Changing a nanobody against an Arthrobacter DUF1918 protein, step by step

The target is a DUF1918 domain-containing protein from Arthrobacter: MSLLTATAITRIHDLGMLRRGDEIEAHRNREVHYSGYVEDTAPGLGIVWIRDVSDGRRAILHADEYAIWQISAD

The starting binder is a nanobody: EVQLVESGGGLVQAGGSLRLSCAASGFTVSSNLMGWYRQAPGKQRVVVASIDSDGYTYYPDSVKGRFTISRDNAKNTVYLQMNSLKPEDTAVYYCAKSDDVDKNKSHWGQGTQVTVSS

Backbone model:
């Protein structure tokens, strides 16, 4: 049995919508600068913490510097 | 009650340095993400530095290498060391933290003016 899975990306303006474990990309100048899984958020300050998939390190991302996109499998 | 009081702003010539201070009360700075933000006239407020409870820091490219965030846990105070200042660094600088109960809320100081003349 074969299942078709499509990857969707959704622009996140309200970081309060993110949950720990959500996959996100941080875009700047039309380039992906970070990709990882959400560890925590501080929406009032525009912050999301991720575990970066490229090196396994924790990164602090600010939404006023990056466009935050949530990655999902539909 | 959370309070944040910034100080250390002033007028400085381009190429100069200033150190801003953020005296905090009602919480422990070392247990929180702390941030410095700035707002120039007619522009949006943007981050210039942050430091989390684990000591990880963030700087946008526009200030990286010139600005350093630090903290003194004994004084419950956060600092922003600003070197090689440029006229485009002219802004009101604010210290901020996220609310402990509702992370959609935040606490801000009154701001301190930094003016860099050419």
């Amino acid at each position: 049995m074969s299942l078709l899975t499509a990857t969707a990306i959704t622009r996140i303006h309200d970081l309060g919508m993110l949950r720990r474990g959500d996959e996100i990309e941080a875009h700047r100048n039309r380039e992906v600068h970070y990709s990882g899984y959400v560890e925590d958020t501080a929406p009032g300050l525009g912050i999301v913490w991720i575990r970066d998939v490229s090196d396994g390190r924790r990164a602090i991302l600010h939404a006023d510097e990056y466009a935050i996109w949530q990655i999902s499998a539909d | 009650e959370v309070q944040l009081v910034e100080s250390g702003g002033g007028l400085v010539q381009a190429g100069g340095s200033l150190r801003l201070s953020c005296a905090a009360s009602g919480f422990t700075v070392s247990s929180n993400l702390m941030g410095w933000y700035r707002q120039a006239p007619g522009k949006q407020r943007v981050v210039v530095a942050s430091i989390d409870s684990d000591g990880y820091t963030y700087y946008p490219d526009s200030v990286k290498g010139r600005f350093t965030i630090s903290r003194d846990n004994a004084k419950n105070t956060v600092y922003l060391q600003m070197n090689s200042l440029k006229p485009e660094d002219t802004a009101v600088y604010y210290c901020a933290k996220s609310d402990d109960v509702d992370k959609n809320k935040s606490h801000w100081g009154q701001g301190t003016q930094v003016t860099v003349s050419s």

Residues are numbered sequentially along each chain, not by an antibody scheme. The site centers on a hydrophobic patch of target L45, I47, W49 and I60, bordered by charged residues. Binder Y37, S98, S106 and W108 surround target L45, while L33 in CDR1 rests on target I47 and W49. CDR2 covers target R58, I60 and H62, and CDR3 reaches target D40, P43 and G44.

All structures and effects on binding here come from computational prediction, not measurement. Each step alters the parent, meaning the best design so far.

Step 1, D100->S + N104->D + S106->E, is predicted to impair binding. Binder S106 hydrogen-bonds to the backbone of target G44, whereas glutamate only lies against it. Binder D104 loosens the contact with target P43, and binder S98 leaves target L45. Position 100 has no lasting contact either way, so the other changes are likelier causes.

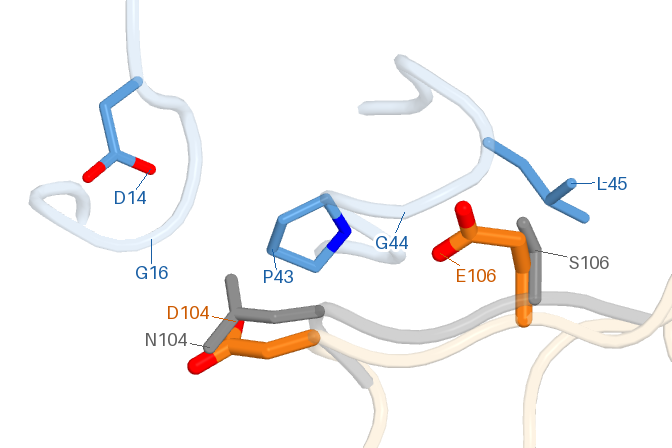
S106->E and N104->D near target P43, G44 and L45, with old side chains gray, new ones orange and target residues blue. The close-ups each come from a single predicted structure, whose polar contacts are dashed; the text counts only contacts that most of the models share.

In step 2, S98->E + D100->S + S106->W, predicted binding is greatly reduced. Both original serines sit against target L45, and the variant cannot be placed reliably. A charge and a bulky ring may fit poorly around that leucine.

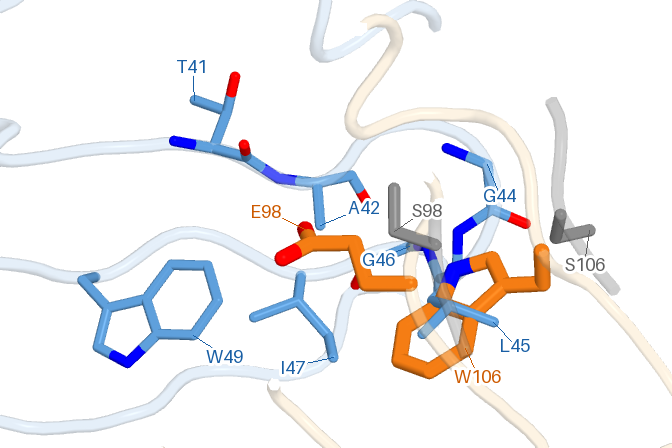
S106->W and S98->E laid onto the parent's pose, near target G44 and L45.

Step 3 makes S98->E + K103->L and is predicted to bind much more weakly. Binder K103 forms a salt bridge with target D40, which leucine cannot do, and glutamate again brings charge toward target L45. With the new pose uncertain, either change could be responsible.

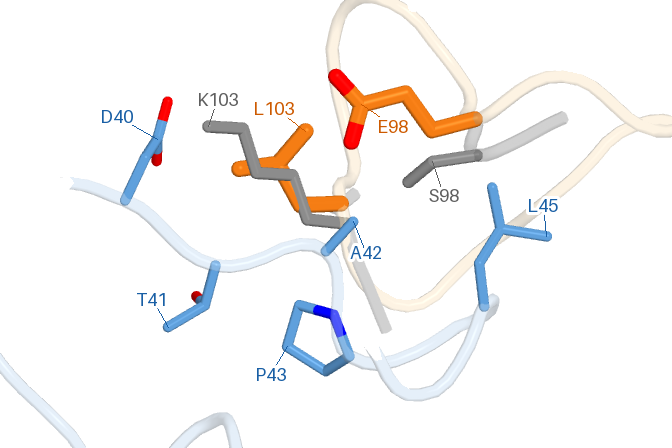
K103->L and S98->E with target D40, P43 and L45.

With Y56->Q + K97->W + S106->L, step 4 reduces predicted binding. In the parent, Y56 lies against target R58 and K97 only grazes target L45. The variant has no dependable pose, but crowding near that leucine by larger side chains is plausible.

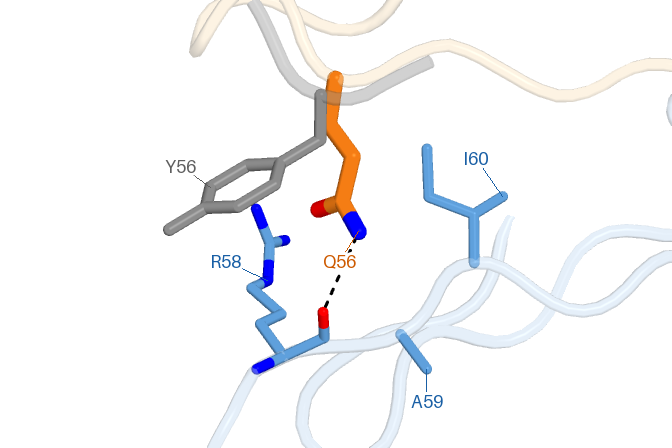
Y56->Q beside target R58, A59 and I60.

Step 5, S50->G + Y56->V + S98->T, is predicted to impair binding severely. Glycine removes the hydroxyl that bonds to target H62, valine replaces the ring on target R58, and threonine adds a branch beside target L45. No clear arrangement emerges, and these effects cannot be separated.

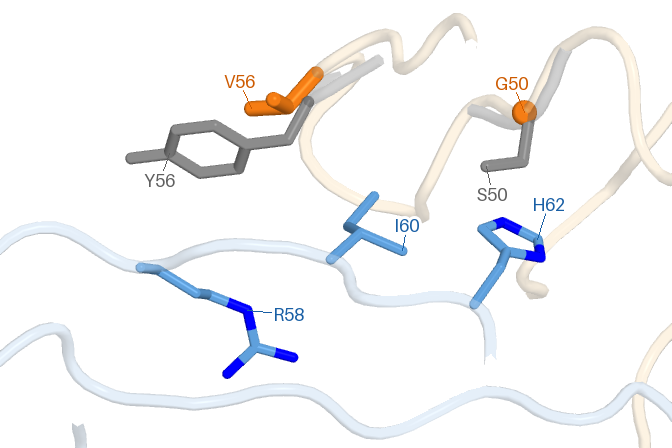
Y56->V and S50->G laid onto the parent's pose, near target R58, I60 and H62.

Step 6 combines L33->Q + Y58->I + N104->D, and predicted binding falls sharply. Binder Y58 spreads across target I60, H62, E65 and Y66, a surface isoleucine probably cannot cover. Glutamine also brings a polar group toward target I47 and W49. Both explanations are tentative, since the pose is unresolved.

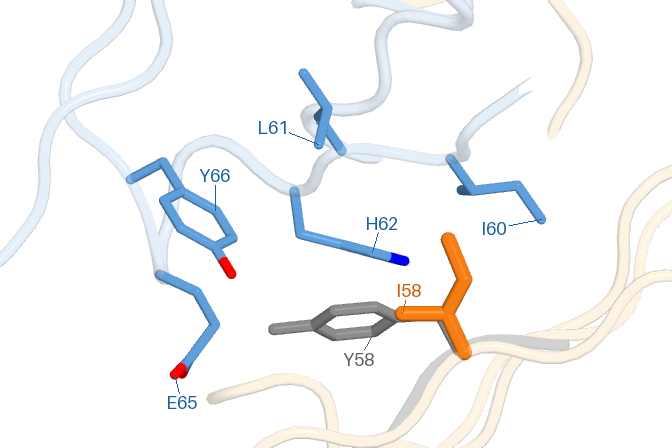
Y58->I laid onto the parent's pose, near target I60, H62, E65 and Y66.

The variant in step 7, L33->M + Y58->L, is predicted to bind far more weakly. Both new side chains are hydrophobic, yet it finds no convincing placement. Hydrophobicity alone seems insufficient, and the flat ring at binder position 58 may matter.

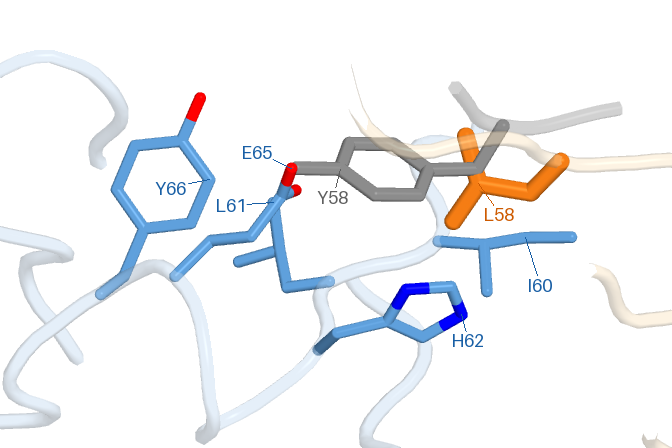
Y58->L with target I60, H62, E65 and Y66.

For step 8, N104->D + S106->F, predicted binding is much reduced. Phenylalanine cannot make the serine's bond to target G44 and needs far more room, while aspartate adds charge near target P43. The modelled complex is too uncertain to show which matters more.

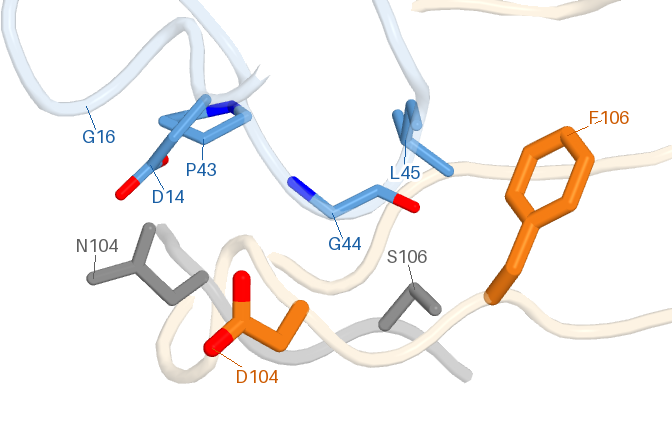
N104->D and S106->F near target D14, P43, G44 and L45.

Step 9, L33->Y + N104->W, leaves predicted binding essentially unchanged. Binder Y33 extends to target L45 and I60 and hydrogen-bonds to target H62, while binder W104 adds target D14 and G16. However, binder S50 loses its own bond to that histidine, and binder V47 and Y58 lose target D64 and Y66, respectively. Gains and losses appear to cancel, and the starting design remains the parent.

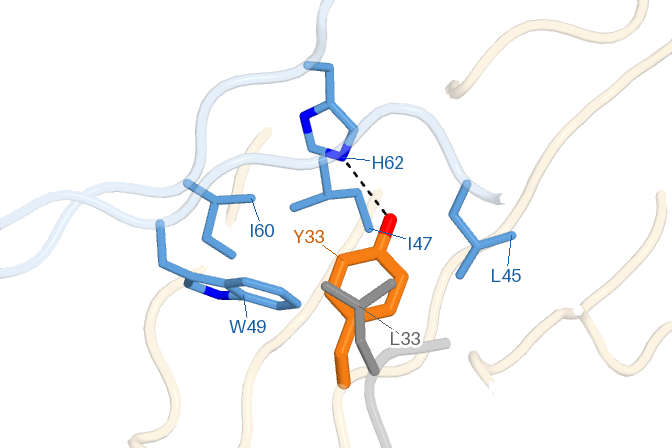
L33->Y among target L45, I47, W49, I60 and H62.

In step 10, L33->D + A96->Y is predicted to impair binding greatly. Aspartate would face target I47 and W49, where burying a charge is costly, and tyrosine replaces an alanine that just brushes target L45. Without a trustworthy pose, neither effect is established.

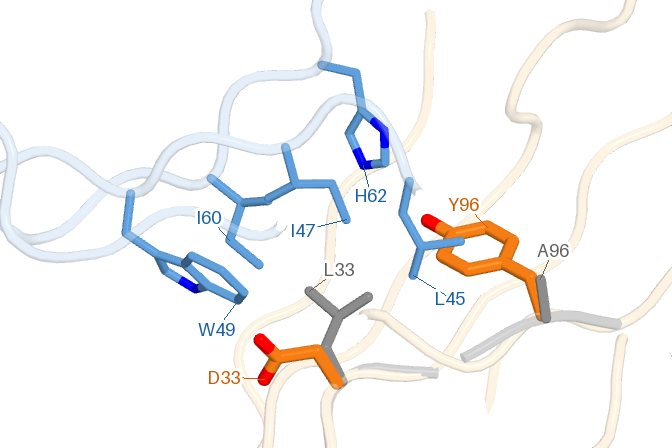
L33->D and A96->Y laid onto the parent's pose, near target L45, I47 and W49.

Step 11 tries L33->F + S50->N and is predicted to bind more weakly. Both side chains grow, one at target I47 and W49, the other where serine bonds to target H62. They may disturb the fit there, although the variant's geometry is uncertain.

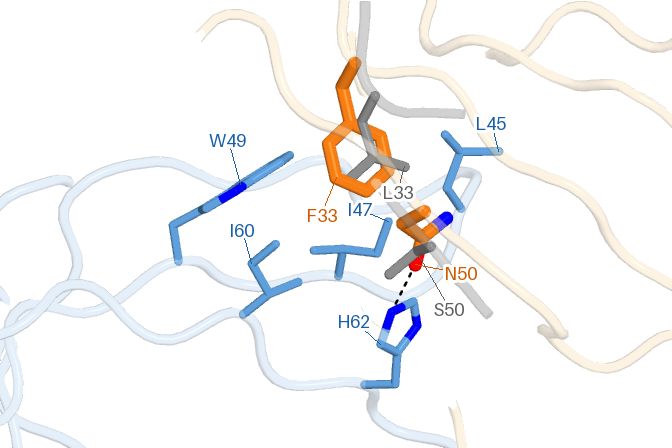
L33->F and S50->N with target I47, W49 and H62.

After Y56->Q + S98->F in step 12, predicted binding drops steeply. The ring against target R58 is gone, and a large one replaces the serine beside target L45. Crowding of that leucine is a reasonable guess, but no reliable pose confirms it.

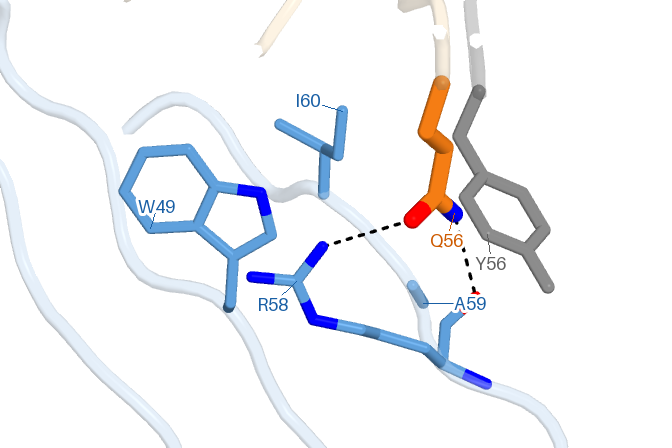
Y56->Q near target W49, R58 and I60.

Step 13, Y56->V + N104->Y, is predicted to improve binding. Where the asparagine touches only target P43, binder Y104 also covers target D14 and G16 and hydrogen-bonds to the aspartate. Tyrosine suits this edge by offering both a broad ring and a hydroxyl. Binder V56 trades target R58 for the hydrophobic I60, and binder S106 slips off target G44. Either change may supply the gain, and both enter the new parent.

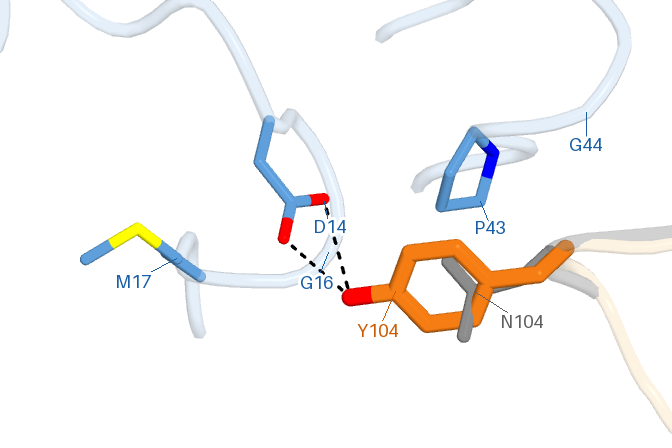
N104->Y beside target D14, G16 and P43.

With Y58->F + S106->A, the design in step 14 is predicted to bind more tightly. Binder F58 keeps the ring's contacts with target I60, H62, E65 and Y66, and binder A106 stays on target L45. The contacts do not explain the gain, though shedding hydroxyls may make burial cheaper. This variant becomes the parent.

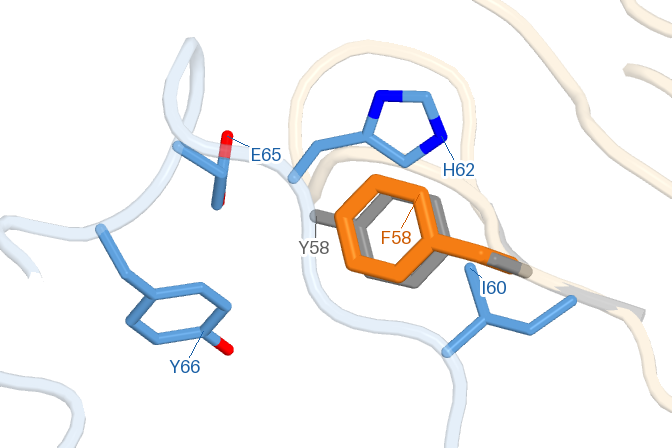
Y58->F against target I60, H62, E65 and Y66.

Step 15 introduces D54->L + F58->L, and predicted binding is strongly reduced. Binder L54 settles on target R58, but binder L58 gives up target E65 and Y66 while picking up L61. The bond from binder S50 to target H62 also disappears, as does the packing of binder V47 on target D64. Together with steps 6 and 7, this suggests that binder position 58 needs an aromatic ring.

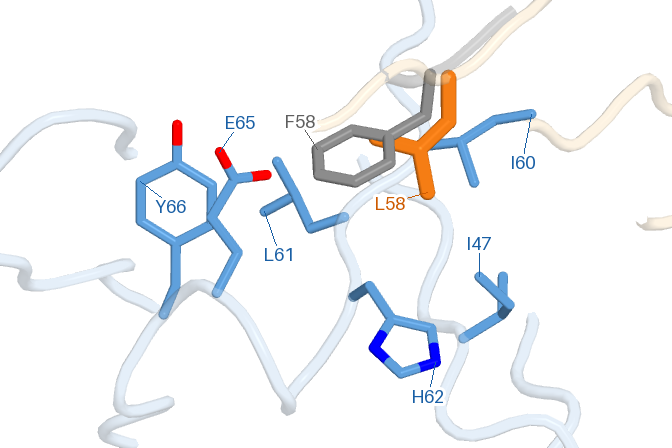
F58->L with target I60, L61, H62, E65 and Y66.

In step 16, S98->P + Y104->D, predicted binding stays about the same. Proline keeps target L45 and adds A42, and binder A96 also closes onto that leucine. Binder D104 forfeits the tyrosine's contacts and puts a negative charge near target D14. Better packing may offset the repulsion, and the parent is retained.

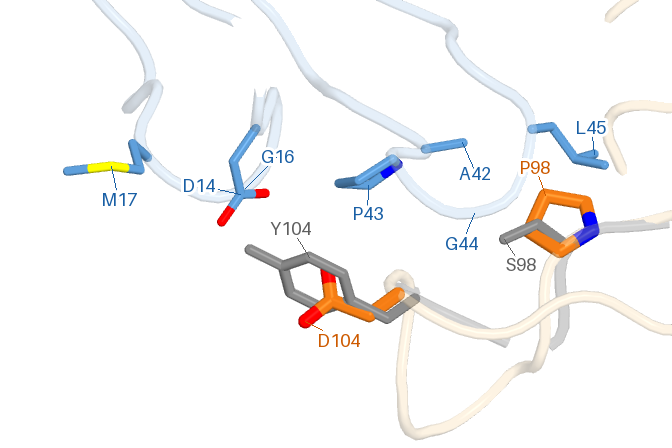
Y104->D and S98->P near target D14, A42, P43 and L45.

Step 17, L33->W + A106->Q, is predicted to weaken binding. Tryptophan adds target L45 and H62, glutamine bonds to the backbone of target G44, and binder D54 gains a salt bridge with target R58. Yet binder S98 loses target L45 and binder Y104 loses target G16. The larger residues may displace CDR3, so new contacts need not mean a better fit.

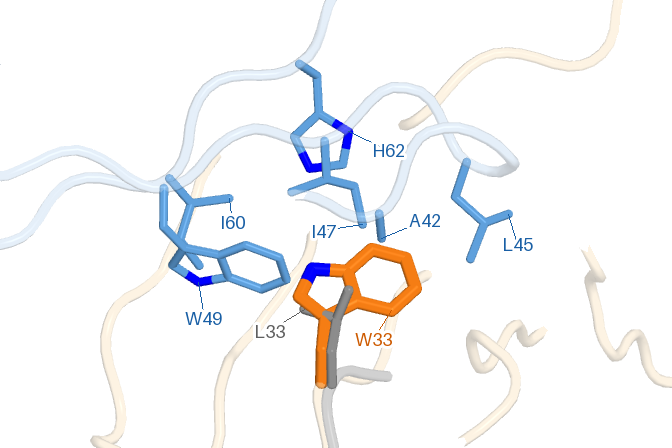
L33->W among target L45, I47, W49 and H62.

The pair D52->F + Y104->I in step 18 greatly reduces predicted binding. Binder D52 hydrogen-bonds to target W49 and forms a salt bridge with target R58. Phenylalanine lies on the hydrophobic patch but supplies neither interaction, and isoleucine gives up the bond to target D14. Losing these polar partners probably outweighs the added packing.

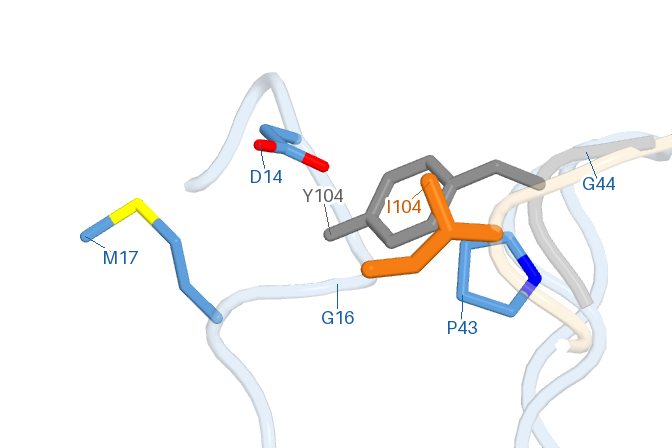
Y104->I beside target D14, G16 and P43.

Step 19 makes L33->I + D54->N + D102->N, and predicted binding is improved. Binder I33 retains target I47 and W49 and also reaches L45 without added bulk. Binder N54 still only skims target R58, and binder N102 has no persistent contact. Isoleucine offers the visible explanation, but removing two negative charges may also contribute. All three changes are kept.

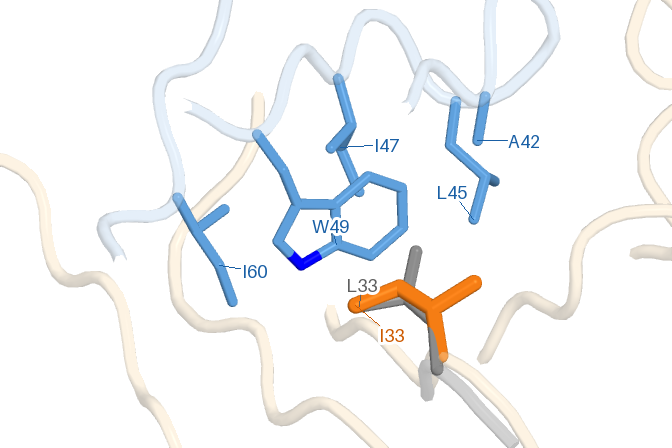
L33->I against target L45, I47 and W49.

The best design carries L33->I + D54->N + Y56->V + Y58->F + D102->N + N104->Y + S106->A. It has a confidently modelled interface and is predicted to bind far more tightly than the start: EVQLVESGGGLVQAGGSLRLSCAASGFTVSSNIMGWYRQAPGKQRVVVASIDSNGVTFYPDSVKGRFTISRDNAKNTVYLQMNSLKPEDTAVYYCAKSDDVNKYKAHWGQGTQVTVSS

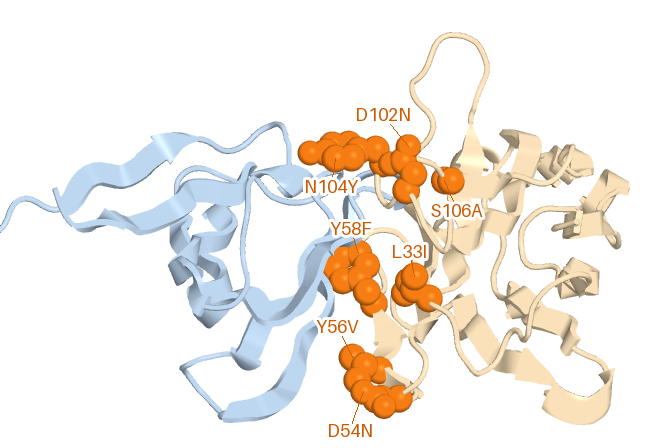
The final complex, with the target pale blue, the binder pale orange and side chains that differ from the start as orange spheres.

The predictions favor a binder that encloses target L45 without crowding it, using Y37 and W108, a compact hydrophobic residue such as isoleucine at 33, serine or perhaps proline at 98, and a small residue such as alanine at 106. They favor an aromatic ring at binder position 58, across target I60, H62, E65 and Y66, and accept valine at 56. Tyrosine at binder position 104 suits the edge around target D14, although it appears replaceable.

The favored designs also keep their polar anchors: binder D52 with target W49 and R58, binder S50 with target H62, binder K103 with target D40, and binder D61 with target R28. Because changes always come in groups, the cautions are inferences: avoid bulk or charge at binder positions 98 and 106, aspartate or glutamine at 33, aliphatic residues at 58, and trading a salt bridge for hydrophobic contact alone.